# Nanobody mutations against a Novosphingobium glyoxalase family protein

The target was a Novosphingobium protein of the glyoxalase/bleomycin resistance/extradiol dioxygenase family, possibly a single domain of it.

Target sequence: MTVKGLDHVNIIAGDLDETARFYGDLLGLRRGETPGTAMGFKGAWLHDASGTPIIHLMAWNDDRHADLNRGSATGSIDHVALACEDFAGTLARCEALGVEHRVNDRKYGDLRQVFVRDPNNVMLELNFAGD

The binder was a 118-residue nanobody, and both chains are numbered sequentially as shown, without an antibody scheme.

Starting sequence: EVQLVESGGGLVQPGGSLRLSCTASGMIDEILIMGWYRQAPGNQRELAATISNSGYTNYADSVKGRFTISRDKNTVYLQMNSLKPEDTAVYYCHLLTLRSNLKVEEYWGQGTQVTVSS

In silico complex, binder last:
């Protein structure tokens, strides 16, 4: 098997700045430039705590994305799961930011989950193991 | 030790204005969100307005268009215009910080009374 893991998820952002702010404010993902930024392409890379750009954002472009509905569902992808820490801190951020969320509290052993939608209707499953 | 110092409350007539301020001091690694919650007699504490480090603001529906939250470094302000008797409450400064171990810590002020009465 030559696959070593999931490298990243690429999200078409209806509003690039709003989307980057959502991930930064709620989940602490750090916004950085992409390789294409110097060439005028609008996007952002979102880095996890280890500095890995696990989410790539590309700005909506009317010509390039003409076959898509802006802010639409993700087709057959139901959700994106993220390994997280600090369950209580995440709930505090959801409440302070007015982010609608749903909680599964240790339905599967010690795993706690928080479900939120990003500004583009991407369902995020936030997993807190051993909190 | 983190401390929140509130000021600006008081007694005001309906239609009047007040400006609340709250300064966070002490060993603060990173401010994530500051804001104001309020508690009227006999009610639960409820969010009034918050502002994140990125500048995103969240307002309760009951105060939208009348209250404006802003922040300058470690100080958060709440400009309260067109005040109504139902705005009468104790207003609490709220702080979410990020500690060096990446854990969110929550702090509350002692509260400042706002009374809107004719």
């Amino acid at each position: 098997m030559t696959v070593k893991g999931l490298d990243h998820v690429n999200i078409i952002a209806g509003d690039l700045d709003e989307t980057a702010r959502f991930y930064g404010d709620l989940l602490g993902l750090r916004r950085g430039e992409t390789p294409g930024t110097a060439m005028g392409f609008k996007g952002a890379w979102l880095h996890d705590a280890s500095g890995t750009p696990i989410i790539h954002l590309m700005a909506w472009n009317d010509d390039r994305h003409a076959d898509l509905n802006r802010g639409s569902a993700t087709g057959s992808i139901d959700h994106v799961a993220l390994a997280c820490e600090d369950f209580a801190g995440t709930l505090a951020r959801c409440e302070a930011l007015g982010v609608e969320h749903r909680v599964n509290d240790r339905k599967y052993g010690d795993l706690r989950q928080v479900f939120v939608r990003d500004p583009n209707n991407v369902m995020l499953e936030l997993n807190f193991a051993g909190d | 030790e983190v401390q929140l110092v509130e000021s600006g409350g008081g007694l005001v007539q309906p239609g009047g204005s007040l400006r609340l301020s709250c300064t966070a001091s002490g060993m603060i690694d990173e401010i994530l969100i500051m804001g104001w919650y309020r508690q009227a007699p006999g009610n639960q504490r409820e969010l009034a307005a918050t502002i994140s480090n990125s500048g995103y603001t969240n307002y309760a529906d009951s105060v939208k268009g009348r209250f404006t939250i802003s922040r300058d470094k470690n100080t958060v302000y709440l400009q309260m215009n067109s005040l109504k008797p139902e705005d009468t409450a104790v207003y609490y400064c709220h702080l979410l910080t990020l500690r060096s171990n990446l854990k969110v810590e929550e702090y509350w002020g002692q509260g400042t009374q706002v009374t809107v009465s004719s």

The target site combined a helical stretch from G89 to L97, the helical residues R21 and D25, and loops that included the acidic E85, D86 and D131. All structures and effects on binding were computed, and none was tested experimentally.

## Trial 1: N58F and V104T

The binder's N58, in CDR2, hydrogen-bonded to the target's A96 backbone and touched L97, while V104, in CDR3, touched target G89 and bonded to D86 through its own backbone. Together, N58F and V104T strengthened predicted binding, giving the new working design.

F58 lay against target L97 and G98, T104 added hydrogen bonds to D86 and R93, and binder L96 gained contact with R93. Either the aromatic packing or the added bonds could have helped.

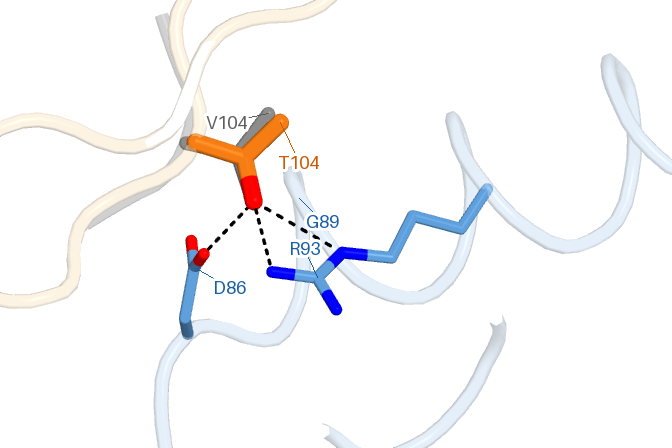
V104T beside target D86, G89 and R93, with the old side chain gray, the new one orange and target residues blue. Here and below, any dashes link polar atoms that lie close in one sampled model; only those that persist from model to model count as bonds in the text.

## Trial 2: S54H and L102H

S54, in CDR2, touched target R21 and hydrogen-bonded to D25, while L102, in CDR3, grazed target D86. In our screen, histidine at both positions was predicted to weaken binding, and the pair was dropped.

H54 kept the bond and packed against target R21, G24 and D25, and H102 brushed E85 and D86. These contacts did not explain the decline.

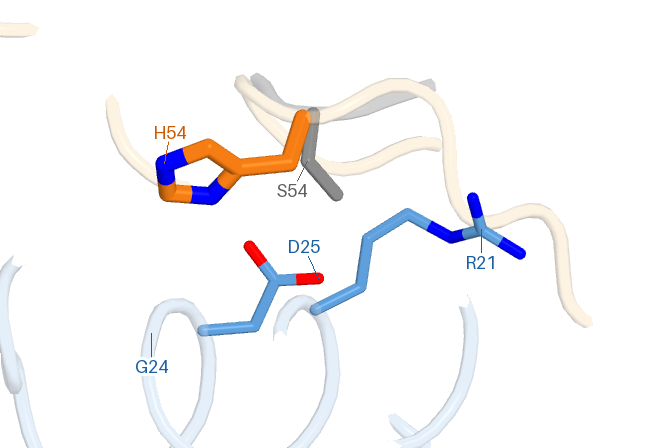
S54H beside target R21, G24 and D25.

## Trial 3: S54A

S54A removed the hydroxyl from the serine that met target R21 and D25. The variant probably bound far worse than the working design, according to the prediction.

It could not be placed reliably on the target. Losing the hydrogen bond to D25 was a plausible cause.

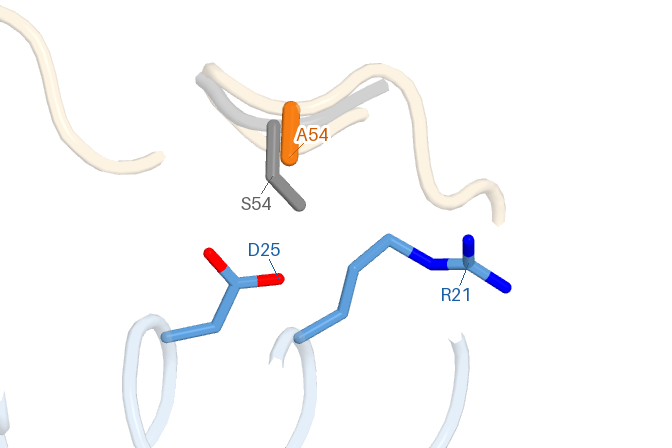
S54A with target R21 and D25.

## Trial 4: Y56Q

Y56, in CDR2, rested on target L97. Replacing it with glutamine weakened modeled binding.

Q56 hydrogen-bonded to target R21 but left L97. The polar contact apparently did not make up for a ring covering the leucine.

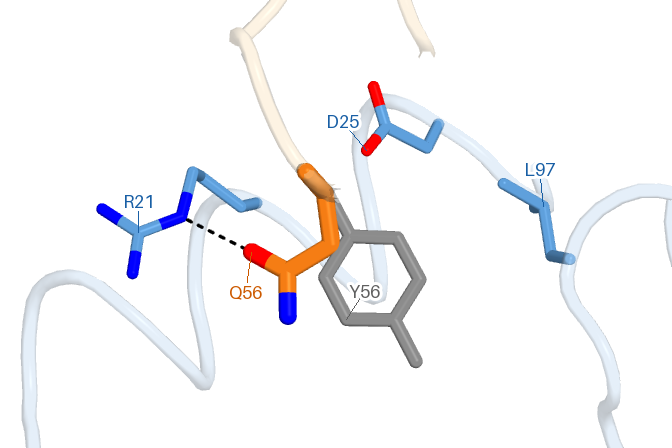
Y56Q with target R21, D25 and L97.

## Trial 5: Y56K and F58S

These mutations replaced two binder rings that touched target L97, with F58 also reaching G98. The pair was predicted to weaken binding greatly.

No dependable arrangement of the complex emerged. Two polar side chains probably left L97 poorly covered, though their effects could not be separated.

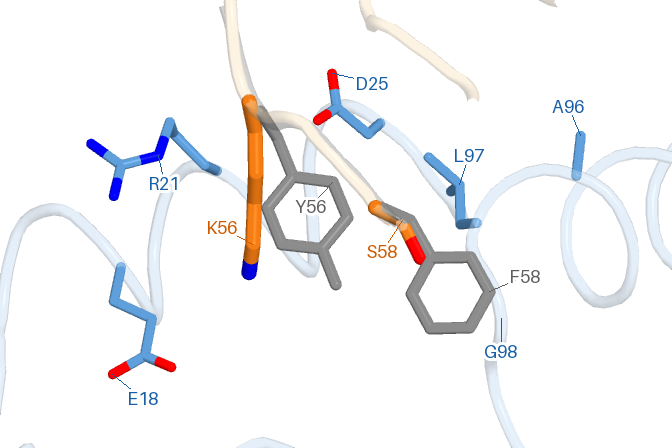
Y56K and F58S laid onto the earlier pose, near target R21, D25, L97 and G98.

## Trial 6: I33F and T50V

I33, in CDR1, packed against target A96 and L97, and T50, in CDR2, touched A96 and hydrogen-bonded to its backbone. The I33F/T50V variant was expected to bind far worse.

Its position on the target was uncertain. Phenylalanine may have crowded the helix, and valine lacked threonine's hydrogen-bonding hydroxyl, so either could have been responsible.

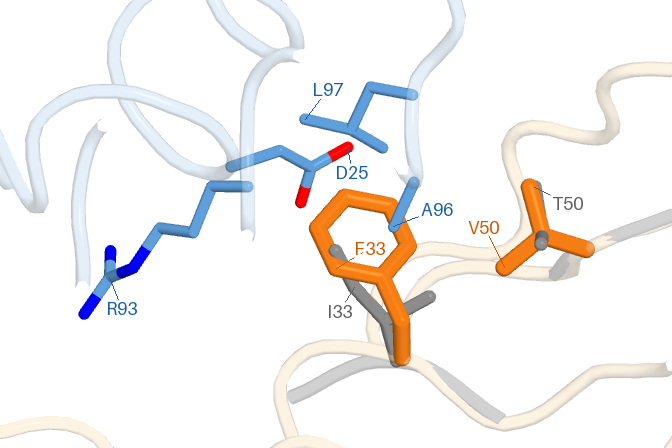
I33F and T50V laid onto the earlier pose, near target R93, A96 and L97.

## Trial 7: S52Y and Y56S

In CDR2, S52 hydrogen-bonded to target D25 and Y56 covered target L97. Exchanging their side chains sharply weakened predicted binding.

The modeling gave no trustworthy complex. The swap may have put too much bulk beside D25 and too little over L97.

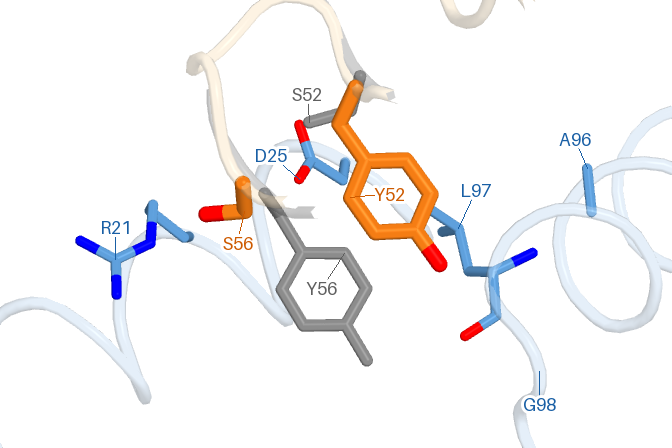
S52Y and Y56S laid onto the earlier pose, near target R21, D25 and L97.

## Trial 8: S52D

S52D put a carboxylate in place of the hydroxyl bonded to target D25. In our screen, it was predicted to weaken binding.

D52 sat against D25, while binder S54 lost its contacts with R21 and D25 and binder Y56 left L97. Repulsion between the acids likely displaced this part of CDR2.

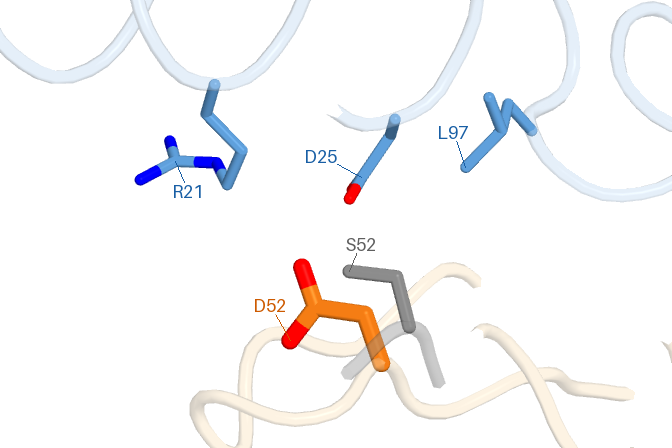
S52D with target R21, D25 and L97.

## Trial 9: E106S

E106, in CDR3, had no consistent contact with the target. The E106S variant was expected to bind better and became the working design.

S106 made no lasting contact either, so the interface offered no direct explanation. Removing a negative charge might have suited the target's acidic loops.

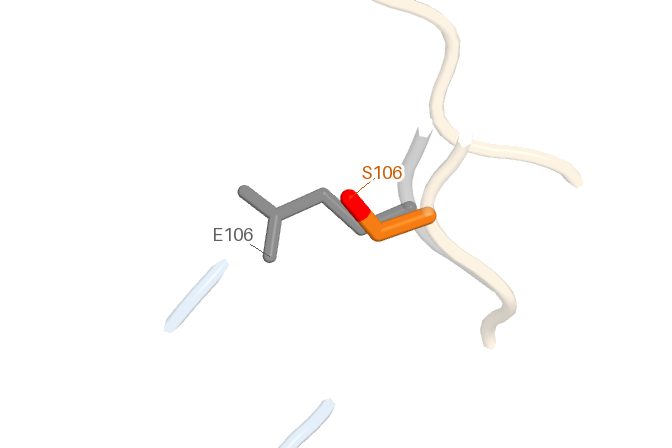
E106S, with no target residue close enough to draw.

## Trial 10: L102R and T104V

Binder L102 only skimmed target D86, while T104 hydrogen-bonded to D86 and R93 and touched G89. L102R with the reversion T104V strengthened predicted binding, and both entered the working design.

R102 formed a salt bridge with target E85. V104 kept the backbone bond to D86 and the G89 contact, and binder L32 and K103 gained packing against R93 and D86, respectively. The charge pair plausibly outweighed the lost threonine bonds, but neither mutation was tested alone.

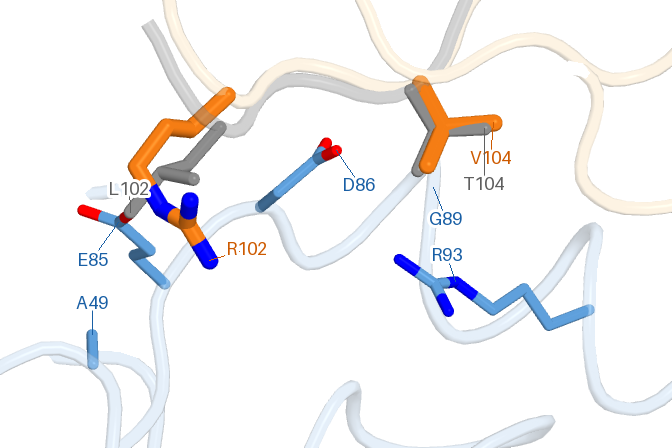
L102R and T104V with target E85, D86, G89 and R93.

## Trial 11: I33L and F58L

Binder I33 touched target A96 and L97, and F58 touched L97 and G98. Leucine at both positions was predicted to weaken binding substantially.

No reliable binding geometry was found. Both positions stayed hydrophobic, suggesting that shape mattered at one or both.

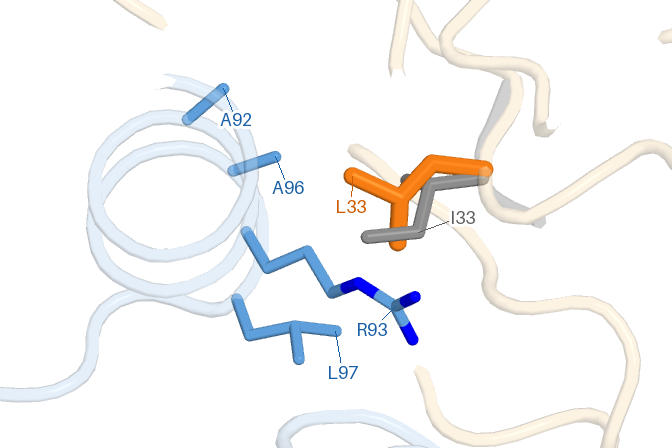
I33L laid onto the earlier pose, near target A92, R93, A96 and L97.

## Trial 12: S54Y

S54Y put a large aromatic residue where serine met target R21 and D25. By the prediction, this variant probably bound far worse.

Its placement remained unresolved. Tyrosine holds its hydroxyl much farther out, and with the alanine and histidine results this suggested a need for a small hydrogen-bond donor.

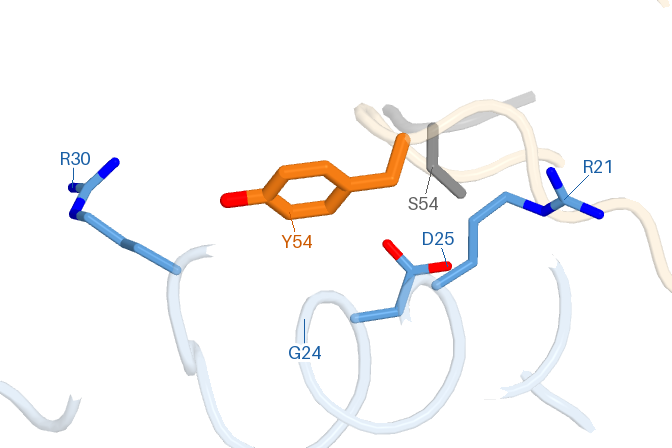
S54Y with target R21, G24, D25 and R30.

## Trial 13: L32Y and L96K

L32, in CDR1, leaned on target R93, and L96, in CDR3, on target A92. L32Y with L96K greatly weakened modeled binding.

New contacts could not be assigned with confidence. Tyrosine may have been too bulky, or lysine may have brought a charge onto a nonpolar patch beside the positive R93.

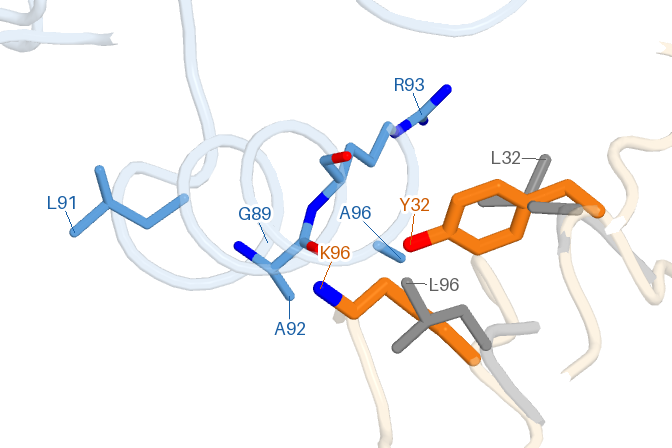
L32Y and L96K laid onto the earlier pose, near target G89, A92 and R93.

## Trial 14: T50M

Binder T50 fitted against target A96 and bonded to its backbone. In our screen, methionine here was predicted to weaken binding severely.

The variant had no well-defined pose. Its longer side chain lacked a hydroxyl, so crowding, the lost bond or both were likely causes.

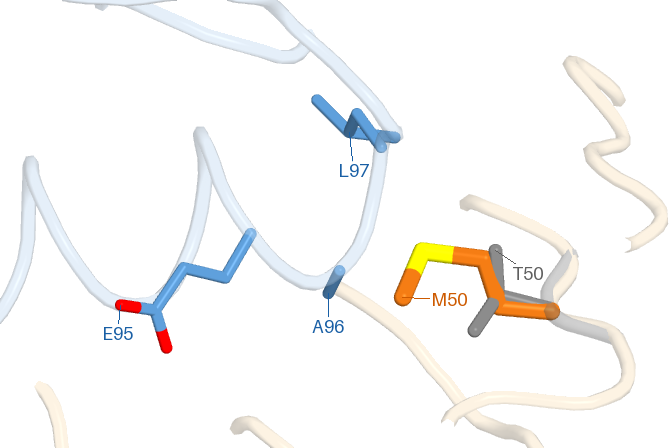
T50M laid onto the earlier pose, near target E95, A96 and L97.

## Trial 15: F58N and R102L

These reversions removed the ring over target L97 and G98 and the arginine paired with target E85. The variant was expected to bind worse than the working design.

N58 touched L97 and regained its bond to the A96 backbone, while L102 merely grazed D86. This supported keeping F58 and R102 without showing which mattered more.

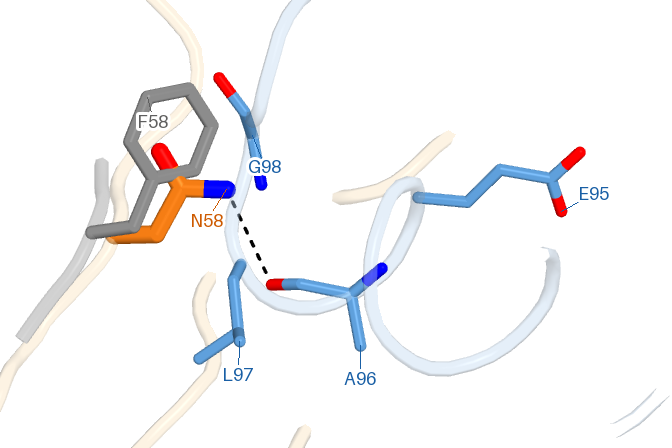
F58N with target E95, A96, L97 and G98.

## Trial 16: F58Y and L98Q

Binder F58 covered target L97 and G98, while L98, in CDR3, scarcely reached target R93. F58Y with L98Q left predicted binding about unchanged, and the working design stood.

Y58 packed as phenylalanine had and Q98 hydrogen-bonded to R93, but binder R102 lost its salt bridge to E85. The gain and loss may have canceled.

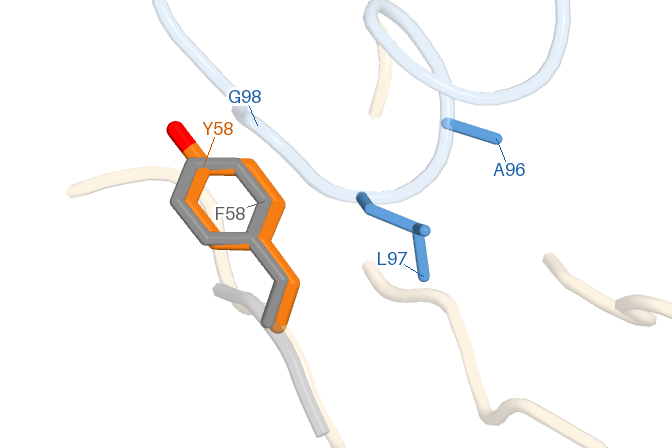
F58Y with target A96, L97 and G98.

## Trial 17: F58S and K103N

Binder F58 lay on target L97 and G98, and K103, in CDR3, touched target D86 and formed a salt bridge with D131. F58S with K103N was predicted to weaken binding greatly.

No convincing complex resulted. Losing the ring, the positive charge or both could have accounted for the drop.

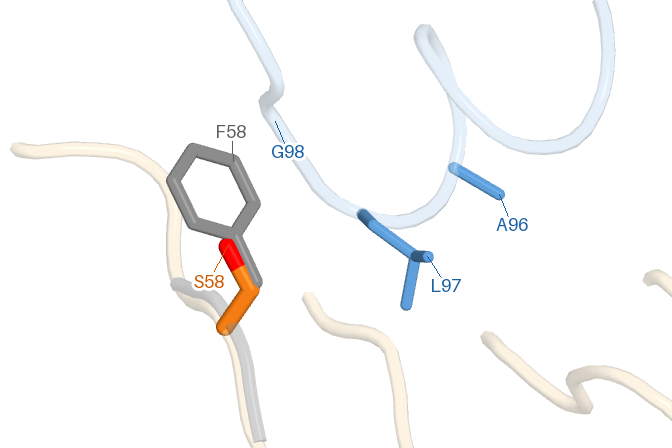
F58S laid onto the earlier pose, near target A96, L97 and G98.

## The final design and the target's preferences

The best design came from trial 10 and carried N58F, L102R and E106S. It was predicted to bind far better than the starting nanobody, with a confidently modeled interface.

Final sequence: EVQLVESGGGLVQPGGSLRLSCTASGMIDEILIMGWYRQAPGNQRELAATISNSGYTFYADSVKGRFTISRDKNTVYLQMNSLKPEDTAVYYCHLLTLRSNRKVESYWGQGTQVTVSS

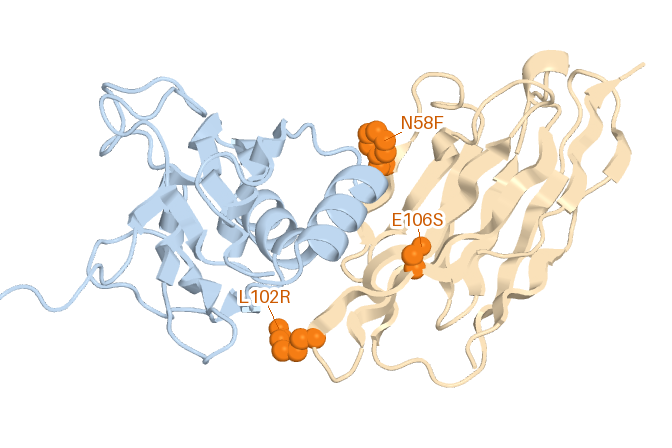
The final complex, with the target pale blue, the binder pale orange and side chains that differ from the start as orange spheres.

The predictions favored close nonpolar packing on the target's A92, A96 and L97, supplied by binder I33, framework L47, L96 and aromatic rings at 56 and 58. Tyrosine appeared a tolerable substitute for F58. They also favored short hydroxyl side chains, with T50 facing the target's A96 backbone and S52 and S54 facing D25.

In CDR3, the favored arrangement set positive R102 and K103 against target E85 and D131, bonded the backbone of 104 to D86, and had serine instead of glutamate at 106. The predictions argued against an acid at binder position 52, added bulk at 50 or 54, and removing the hydroxyl at 54 or the ring at 56. The evidence for keeping L32, I33, L96, R102, K103 and the ring at 58 was less direct, because those positions changed only in paired mutations.